# Mutations at a nanobody interface with Predicted gene, 49392

A phenylalanine set in a largely polar loop marked the binding site on the target, the product of Predicted gene, 49392, from Euteleostomi (possibly a single domain). A strand preceded this loop, and an acidic tail ended it. All structures and binding outcomes here were computed predictions, and none was tested experimentally.

Target sequence: MMSAAPSPDPSLDNEWKEWKTTFAKAYSLDEERHRRLMWEENKKKIEAHNADYERGKTSFYMGLNQFSDLVDET

Starting nanobody: EVQLVESGGGLVQPGGSLTLSCAASGSISSYKILAWYRQAPGKKRELVAGIYSRVFNAYADSVKGRFTISRDNAKNSVYLQMNSLRAEDTAVYYCAVKGPTDDDDPHWGQGTLVTVSS

Structure prediction before any mutation:
Amino acid sequence: MMSAAPSPDPSLDNEWKEWKTTFAKAYSLDEERHRRLMWEENKKKIEAHNADYERGKTSFYMGLNQFSDLVDET
Amino acid sequence: EVQLVESGGGLVQPGGSLTLSCAASGSISSYKILAWYRQAPGKKRELVAGIYSRVFNAYADSVKGRFTISRDNAKNSVYLQMNSLRAEDTAVYYCAVKGPTDDDDPHWGQGTLVTVSS
Repeated sequence: MMSAAPSPDPSLDNEWKEWKTTFAKAYSLDEERHRRLMWEENKKKIEAHNADYERGKTSFYMGLNQFSDLVDET
Repeated sequence: EVQLVESGGGLVQPGGSLTLSCAASGSISSYKILAWYRQAPGKKRELVAGIYSRVFNAYADSVKGRFTISRDNAKNSVYLQMNSLRAEDTAVYYCAVKGPTDDDDPHWGQGTLVTVSS
């Protein structure tokens, strides 16, 4: 069978809950899975950038914000 | 053309806090980059903090852990929370927006002075 769509990484559940609390997020039943997957994609991009920052390859570090559950428009 | 007005600058003691505000005359939701820059006397203008593609915040190494950028789209405003201020943070702080494309020139505010002195 073809592979299923990406699934949330359970190891991130606590961080996701804390992020939602921090930014007062409330989602409909249909919406939360999509928002969680976008949030995970953005978190991975930040982690890749911050690894370069730790190696001195960039002069800025990056972090999530209240919109990090949205599609990255870059 | 969008106009940007910074406010909240002033004189503060080392270790103190300030919140800078940047009010835009129109919607900020279409801009790719929202940022705060600063320029100290005799120095080049430098990036302090930015919001990139709505979904990422970026910070200069010199302000790591002390400054927080945020936005409020309903108020067309960008904020800079500055904590644990140091003498080297003394500068004129500028709000800037850029986009929607990489080819667009930034729009700049007039600046607000922050002086950190005992």

Residues were numbered sequentially along each chain, without an antibody scheme. The starting binder met the target through its second complementarity-determining region (CDR2) and several framework residues. Each design mutated the running best binder, which changed only when mutations were carried forward.

## N57G

N57G removed a CDR2 side chain that lay against target N65 and hydrogen-bonded to it, while the residue's backbone paired with target G63. With glycine in place, the binder was predicted to bind more loosely. No reliable pose emerged. Losing the amide and making the backbone more flexible may both have contributed.

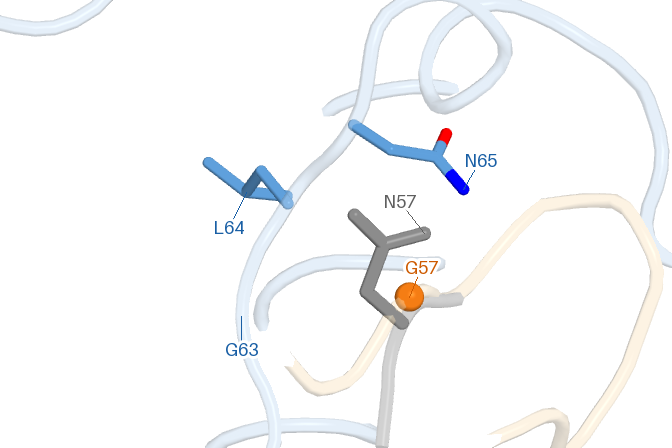
N57G beside target G63, L64 and N65, with the old side chain gray, the new residue orange and target residues blue. The close-ups each come from a single predicted structure, whose polar contacts are dashed; only those that persist from model to model count as bonds in the text.

## V55Y and N57Q

V55Y enlarged a CDR2 valine nestled among target N42, F67, L70 and D72, and N57Q lengthened the amide bonded to target N65. Relative to the running best, the pair was predicted to be detrimental to binding. The binder's placement became uncertain. Either larger side chain could have crowded the interface.

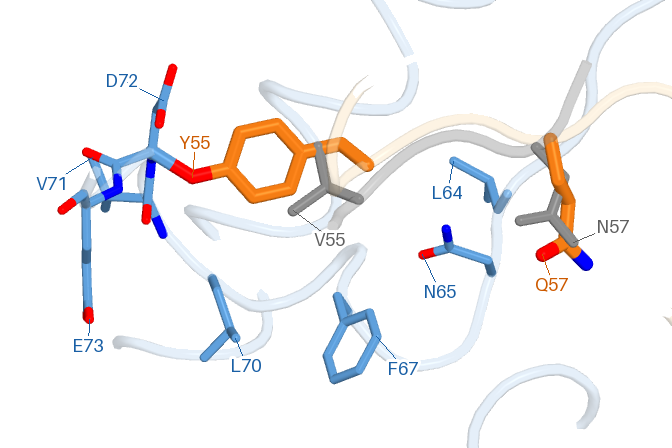
V55Y and N57Q near target N65, F67, L70 and D72.

## I51F and S53Y

I51F and S53Y put aromatic rings at CDR2 positions that had only grazed target N65 and the D72–T74 tail, respectively. When assessed, the design performed about like the running best in predicted binding and was not kept. Binder Y53 rested on target T74, F51 remained peripheral, and binder R54 stopped packing against target E73. Gain and loss may have cancelled.

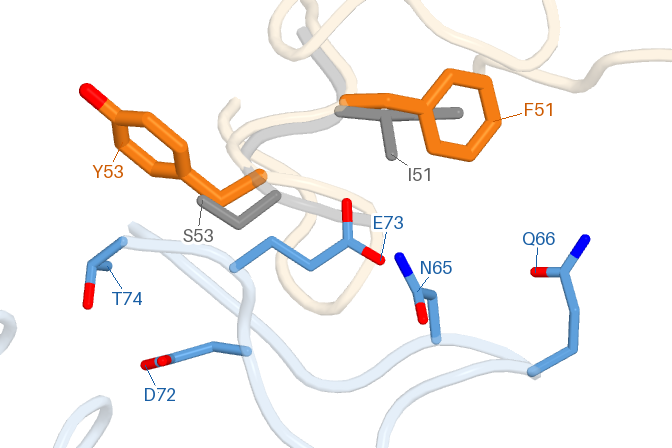
I51F and S53Y with target N65, Q66 and D72–T74.

## S53H and V55N

S53H replaced the serine skimming the target's tail, and V55N put an amide in place of the valine against target F67 and L70. Once both were introduced, modelled binding was weaker. The complex was too uncertain to interpret, although a polar group would plausibly fit poorly between those hydrophobic neighbors.

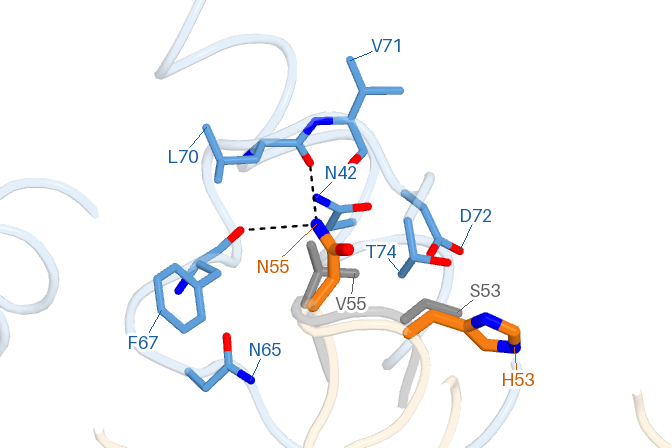
S53H and V55N amid target N42, F67, L70, D72 and T74.

## S53T and F56N

S53T added a methyl group near the target's tail, while F56N removed a CDR2 ring touching target N42, K45, I46, M62 and D72. The combination was expected to harm binding. No dependable arrangement was found. Lost hydrophobic cover over target I46 and M62 was a possible cause, but neither mutation was isolated.

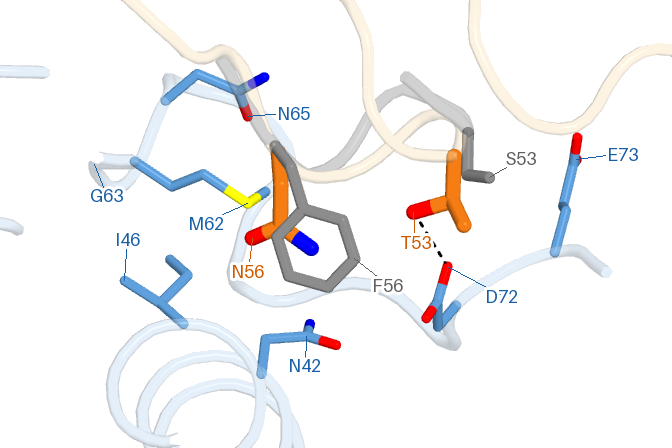
S53T and F56N with target N42, I46, M62, D72 and E73.

## I51T and R54H

I51T altered a marginal contact with target N65. R54H replaced a CDR2 arginine that leaned on target L70 and formed a salt bridge with E73. The design roughly matched the running best in computed binding and was set aside. Binder T51 had no stable partner, H54 kept only the backbone hydrogen bond to target N65, and binder Y52 gained contact with target F60. The salt bridge thus appeared dispensable in this setting.

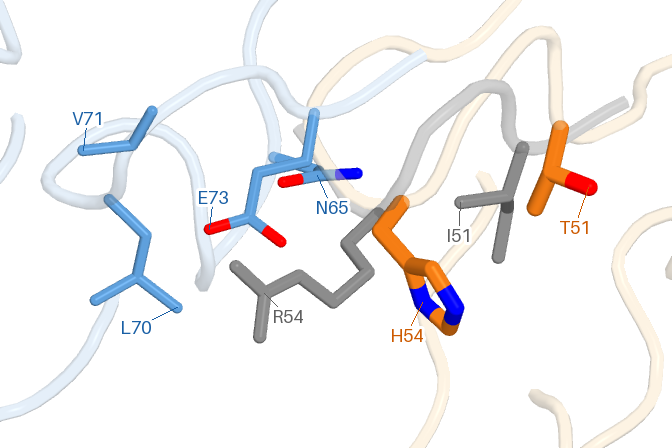
I51T and R54H near target N65, L70, V71 and E73.

## S53Y

S53Y alone replaced the serine that brushed target D72, E73 and T74. With this mutation, the binder was predicted to bind far more tightly, and the design became the running best. The tyrosine lay along target E73 and T74, and its backbone hydrogen-bonded to that of E73. Binder Y52 also reached target M62, while binder F56 left target D72. A firmer hold on the tail probably explained the gain, which I51F had apparently masked earlier.

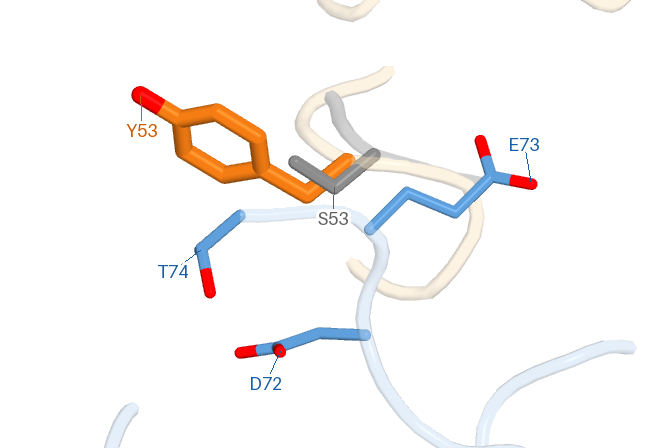
S53Y beside target D72, E73 and T74.

## I51A and Y59F

I51A shortened the residue grazing target N65, and Y59F removed the hydroxyl from a CDR2 tyrosine resting on target Y61. The pair was predicted to be strongly detrimental. Binder A51 made no lasting contact, and F59 kept its backbone bond to target Y61 but lost the packing. Binder Y53 also released target E73, and binder R54 left target L70, suggesting a wider shift of CDR2.

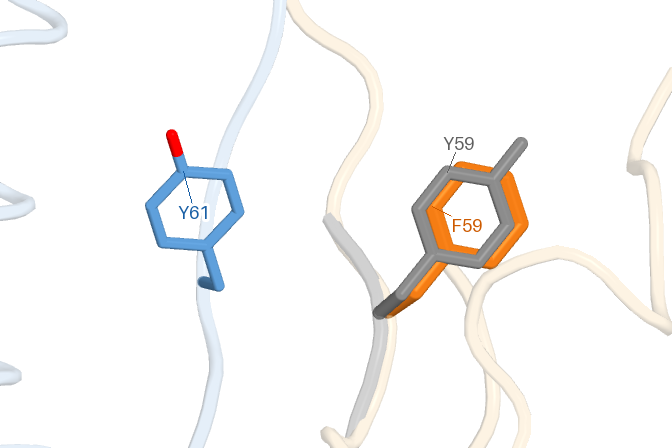
Y59F next to target Y61.

## V55N

V55N alone replaced the valine enclosed by target N42, F67, S68, L70 and D72. In the prediction, the design fell far short of the running best. It adopted no trustworthy pose. Because asparagine is close to valine in size, its polarity or shape was the likely problem.

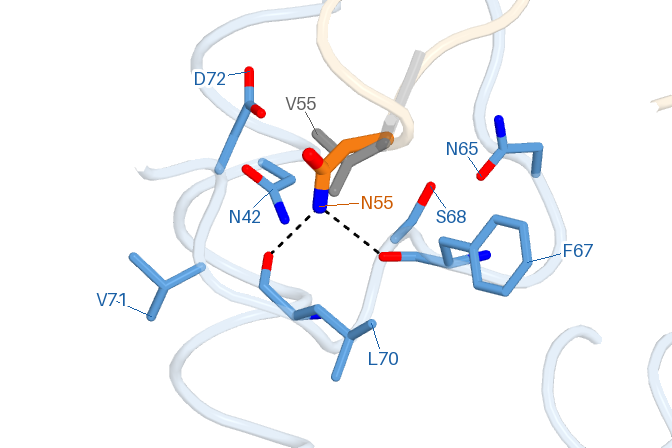
V55N among target N42, F67, S68, L70 and D72.

## Y31K

Y31K placed a positive charge in CDR1, where the tyrosine had made only glancing contact with target E73. Once lysine was installed, the binder was expected to hold the target more loosely. The lysine found no steady partner despite the acidic tail, and the contacts did not explain the decline.

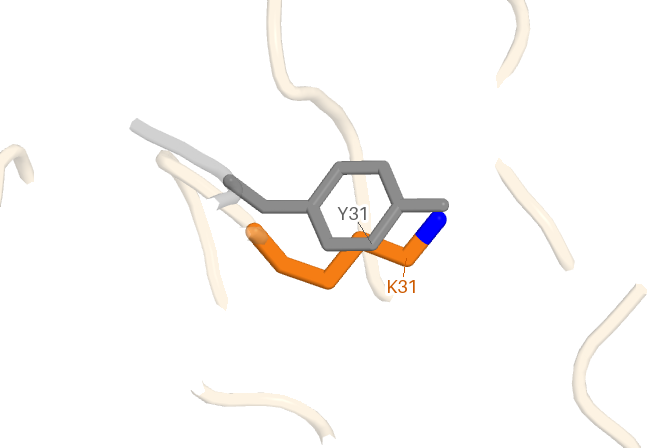
Y31K, with no target residue close enough to be drawn.

## Y53R and V55N

Y53R replaced the binder tyrosine lying along target E73 and T74, and V55N replaced the valine beside target F67 and L70. Together they were computed to be highly unfavorable for binding. Binder R53 formed a salt bridge with target D72. Binder N55 hydrogen-bonded to the backbones of target F67 and L70 but no longer packed against them. The new polar bonds apparently could not replace that hydrophobic fit.

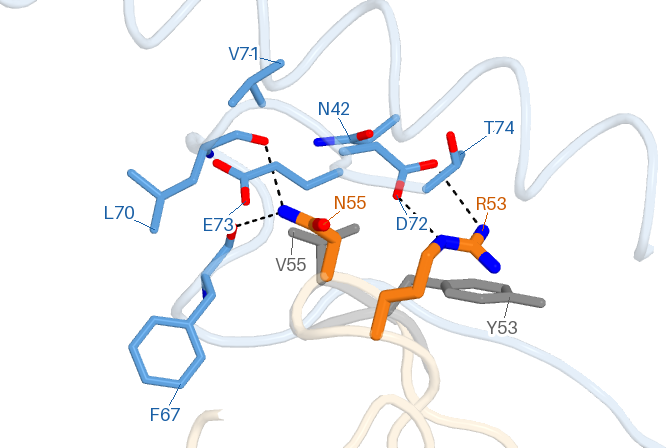
Y53R and V55N with target F67, L70 and D72–T74.

## Y53R and F56I

Y53R again replaced the tyrosine on target E73 and T74, now with F56I, which exchanged the ring touching target N42, K45 and I46 for a branched chain. The design outperformed the running best in modelled binding, and both mutations were carried forward.

Binder R53 lay along the tail and paired with the charge of target D72, while I56 settled against target I46 and M62. Binder Y52 lost target M62, and binder R54 lost contacts with target V71 and E73. Charge pairing, a compact hydrophobic fit or both may have outweighed these losses.

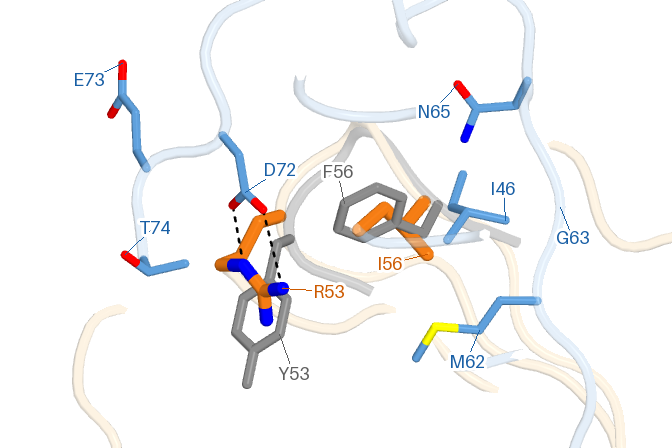
Y53R and F56I with target I46, M62 and D72–T74.

## R54Q and A58D

R54Q neutralized the arginine resting on target F67 and L70, and A58D added a carboxylate where a CDR2 alanine met target F60. With both adopted, predicted binding was much looser. The binder could not be placed reliably. A short, charged side chain against the aromatic ring may have been costly, though the two effects were not separated.

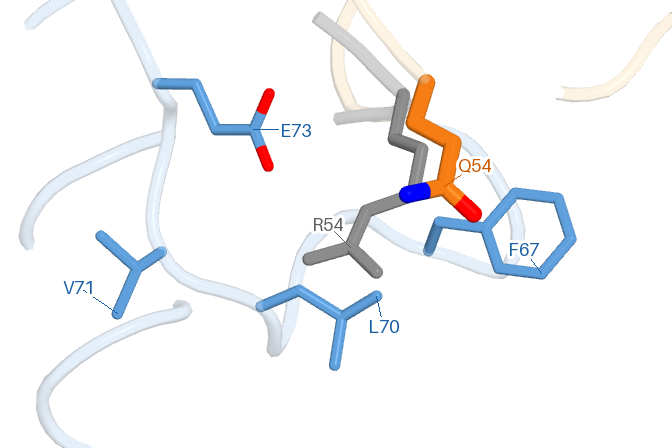
R54Q near target F67, L70, V71 and E73.

## R54L and N57Q

R54L put leucine at the contact with target F67 and L70, while N57Q extended the amide bonded to target N65. Relative to the running best, the pair was expected to impair binding severely. No well-defined complex resulted. Both designs containing N57Q had declined, hinting that side-chain length mattered there, but each carried a second mutation.

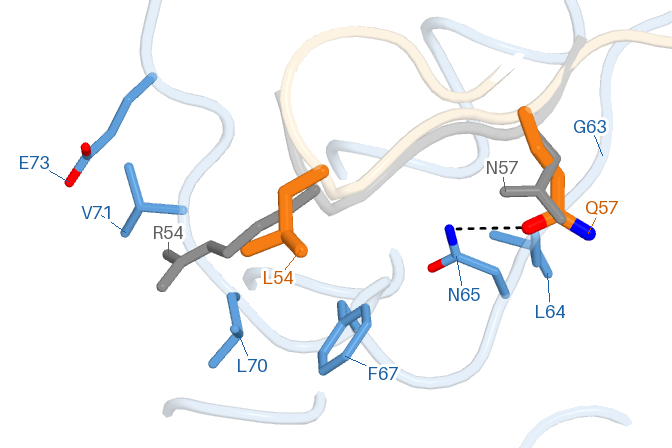
R54L and N57Q with target G63, N65, F67 and L70.

## R54Y and A58R

R54Y substituted a ring for the arginine against target F67 and L70, and A58R lengthened the residue touching target F60. On assessment, the design surpassed the running best in predicted binding and replaced it. Binder Y54 retained the backbone bond to target N65 and contact with F67, and binder R58 lay against target F60. Aromatic packing and an arginine–ring interaction were plausible benefits, but no new partner explained the gain.

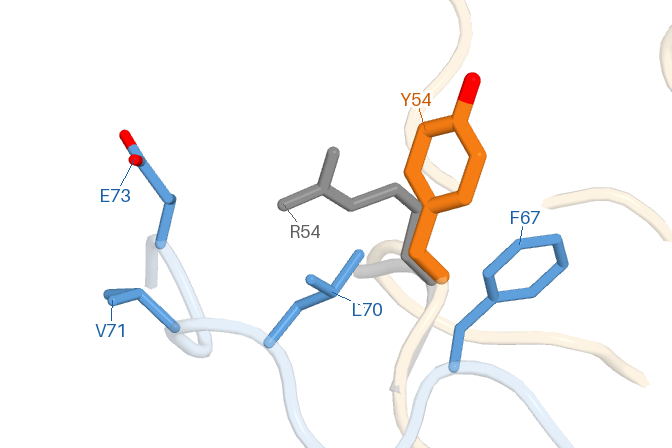
R54Y beside target F67, L70, V71 and E73.

## R53N and R58W

R53N removed the arginine that paired with target D72 and touched T74, and R58W put a bulky indole at the contact with target F60. After these mutations, the binder was modelled as binding far more weakly. Its position was unresolved. The lost charge pair, crowding by tryptophan or both could have been responsible.

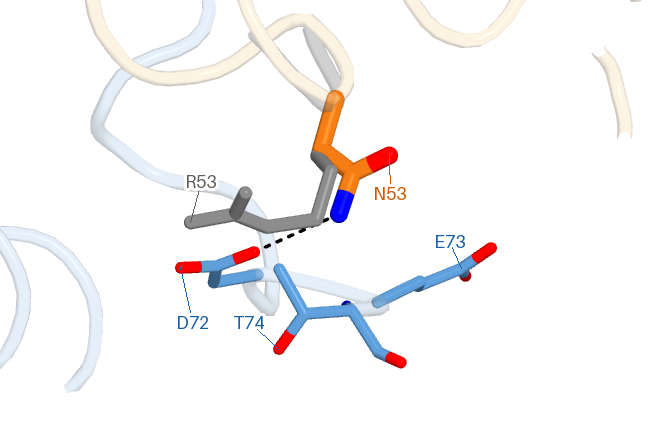
R53N near target D72, E73 and T74.

## Y54Q and V55N

Y54Q and V55N introduced amides in place of the tyrosine on target F67 and the valine among target N42, F67, L70 and D72. The pair was predicted to be very damaging to binding. Both amides formed hydrogen bonds, Q54 to the backbone of target V71 and N55 to target N42, D72 and the L70 backbone. However, neither packed against F67, and binder R53 lost its salt bridge. Added hydrogen bonds again seemed a poor substitute for nonpolar contact.

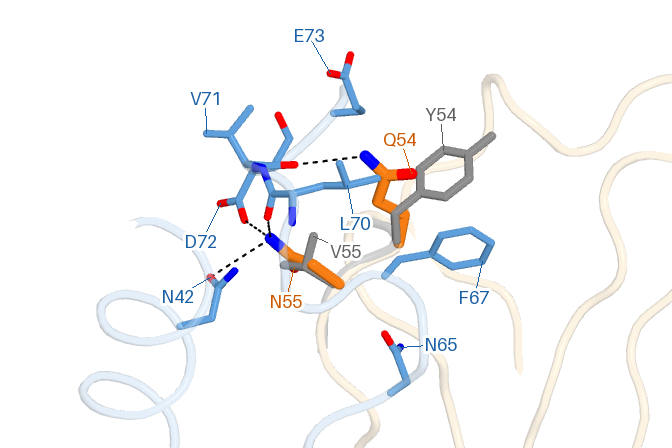
Y54Q and V55N among target N42, F67, L70, V71 and D72.

## V55A

V55A trimmed two methyl groups from the valine contacting target N42, F67, L70 and D72. The design greatly underperformed the running best in computed binding. Alanine kept only the backbone bond to target S68, and the salt bridge from binder R53 to target D72 disappeared. A nonpolar side chain apparently also needed enough volume to fill this pocket.

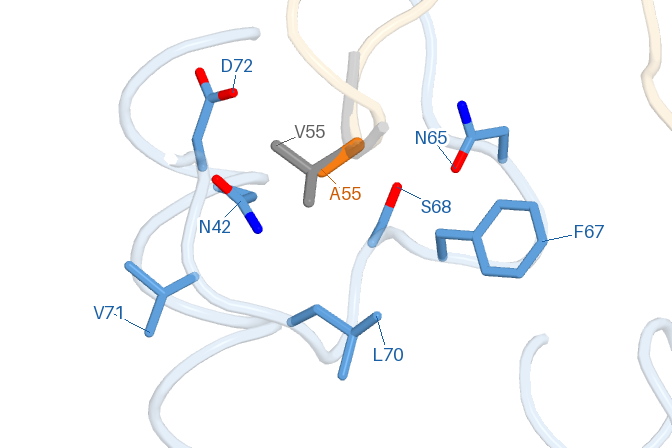
V55A amid target N42, F67, S68, L70 and D72.

## Overall best: S53R, R54Y, F56I and A58R

The best design differed from the start by four CDR2 mutations. It was predicted to bind far better than the starting nanobody, and its interface was modelled with confidence.

Final sequence: EVQLVESGGGLVQPGGSLTLSCAASGSISSYKILAWYRQAPGKKRELVAGIYRYVINRYADSVKGRFTISRDNAKNSVYLQMNSLRAEDTAVYYCAVKGPTDDDDPHWGQGTLVTVSS

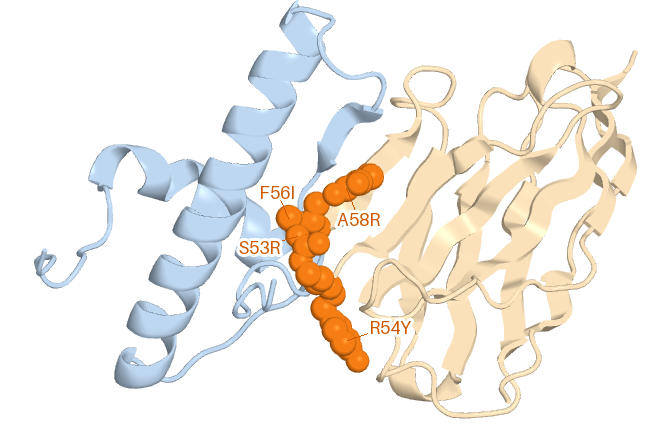
The final complex, with the target pale blue, the binder pale orange and side chains that differ from the start as orange spheres.

## What the predictions favored

Binder positions 53–59 carried most of the interface, with backbone hydrogen bonds to target Y61, G63, N65 and S68. Framework D61, K64 and R71 added contacts but were never mutated.

The clearest preference was for valine at binder position 55, a branched hydrophobic residue that fitted beside target F67 and L70. The predictions also favored asparagine at 57, facing target N65, and a large residue at 53 to reach the acidic tail, either tyrosine or, together with I56, arginine. Position 56 suited a hydrophobic side chain against target I46 and M62. Binder Y54 and R58 were favored as a pair, each meeting a target phenylalanine.

The predictions argued against asparagine or alanine at binder position 55, glycine at 57, lysine at 31 and phenylalanine at 51 alongside tyrosine at 53. V55Y, F56N, N57Q, A58D, R58W and Y59F also warranted caution, although each declined only in combination with another mutation.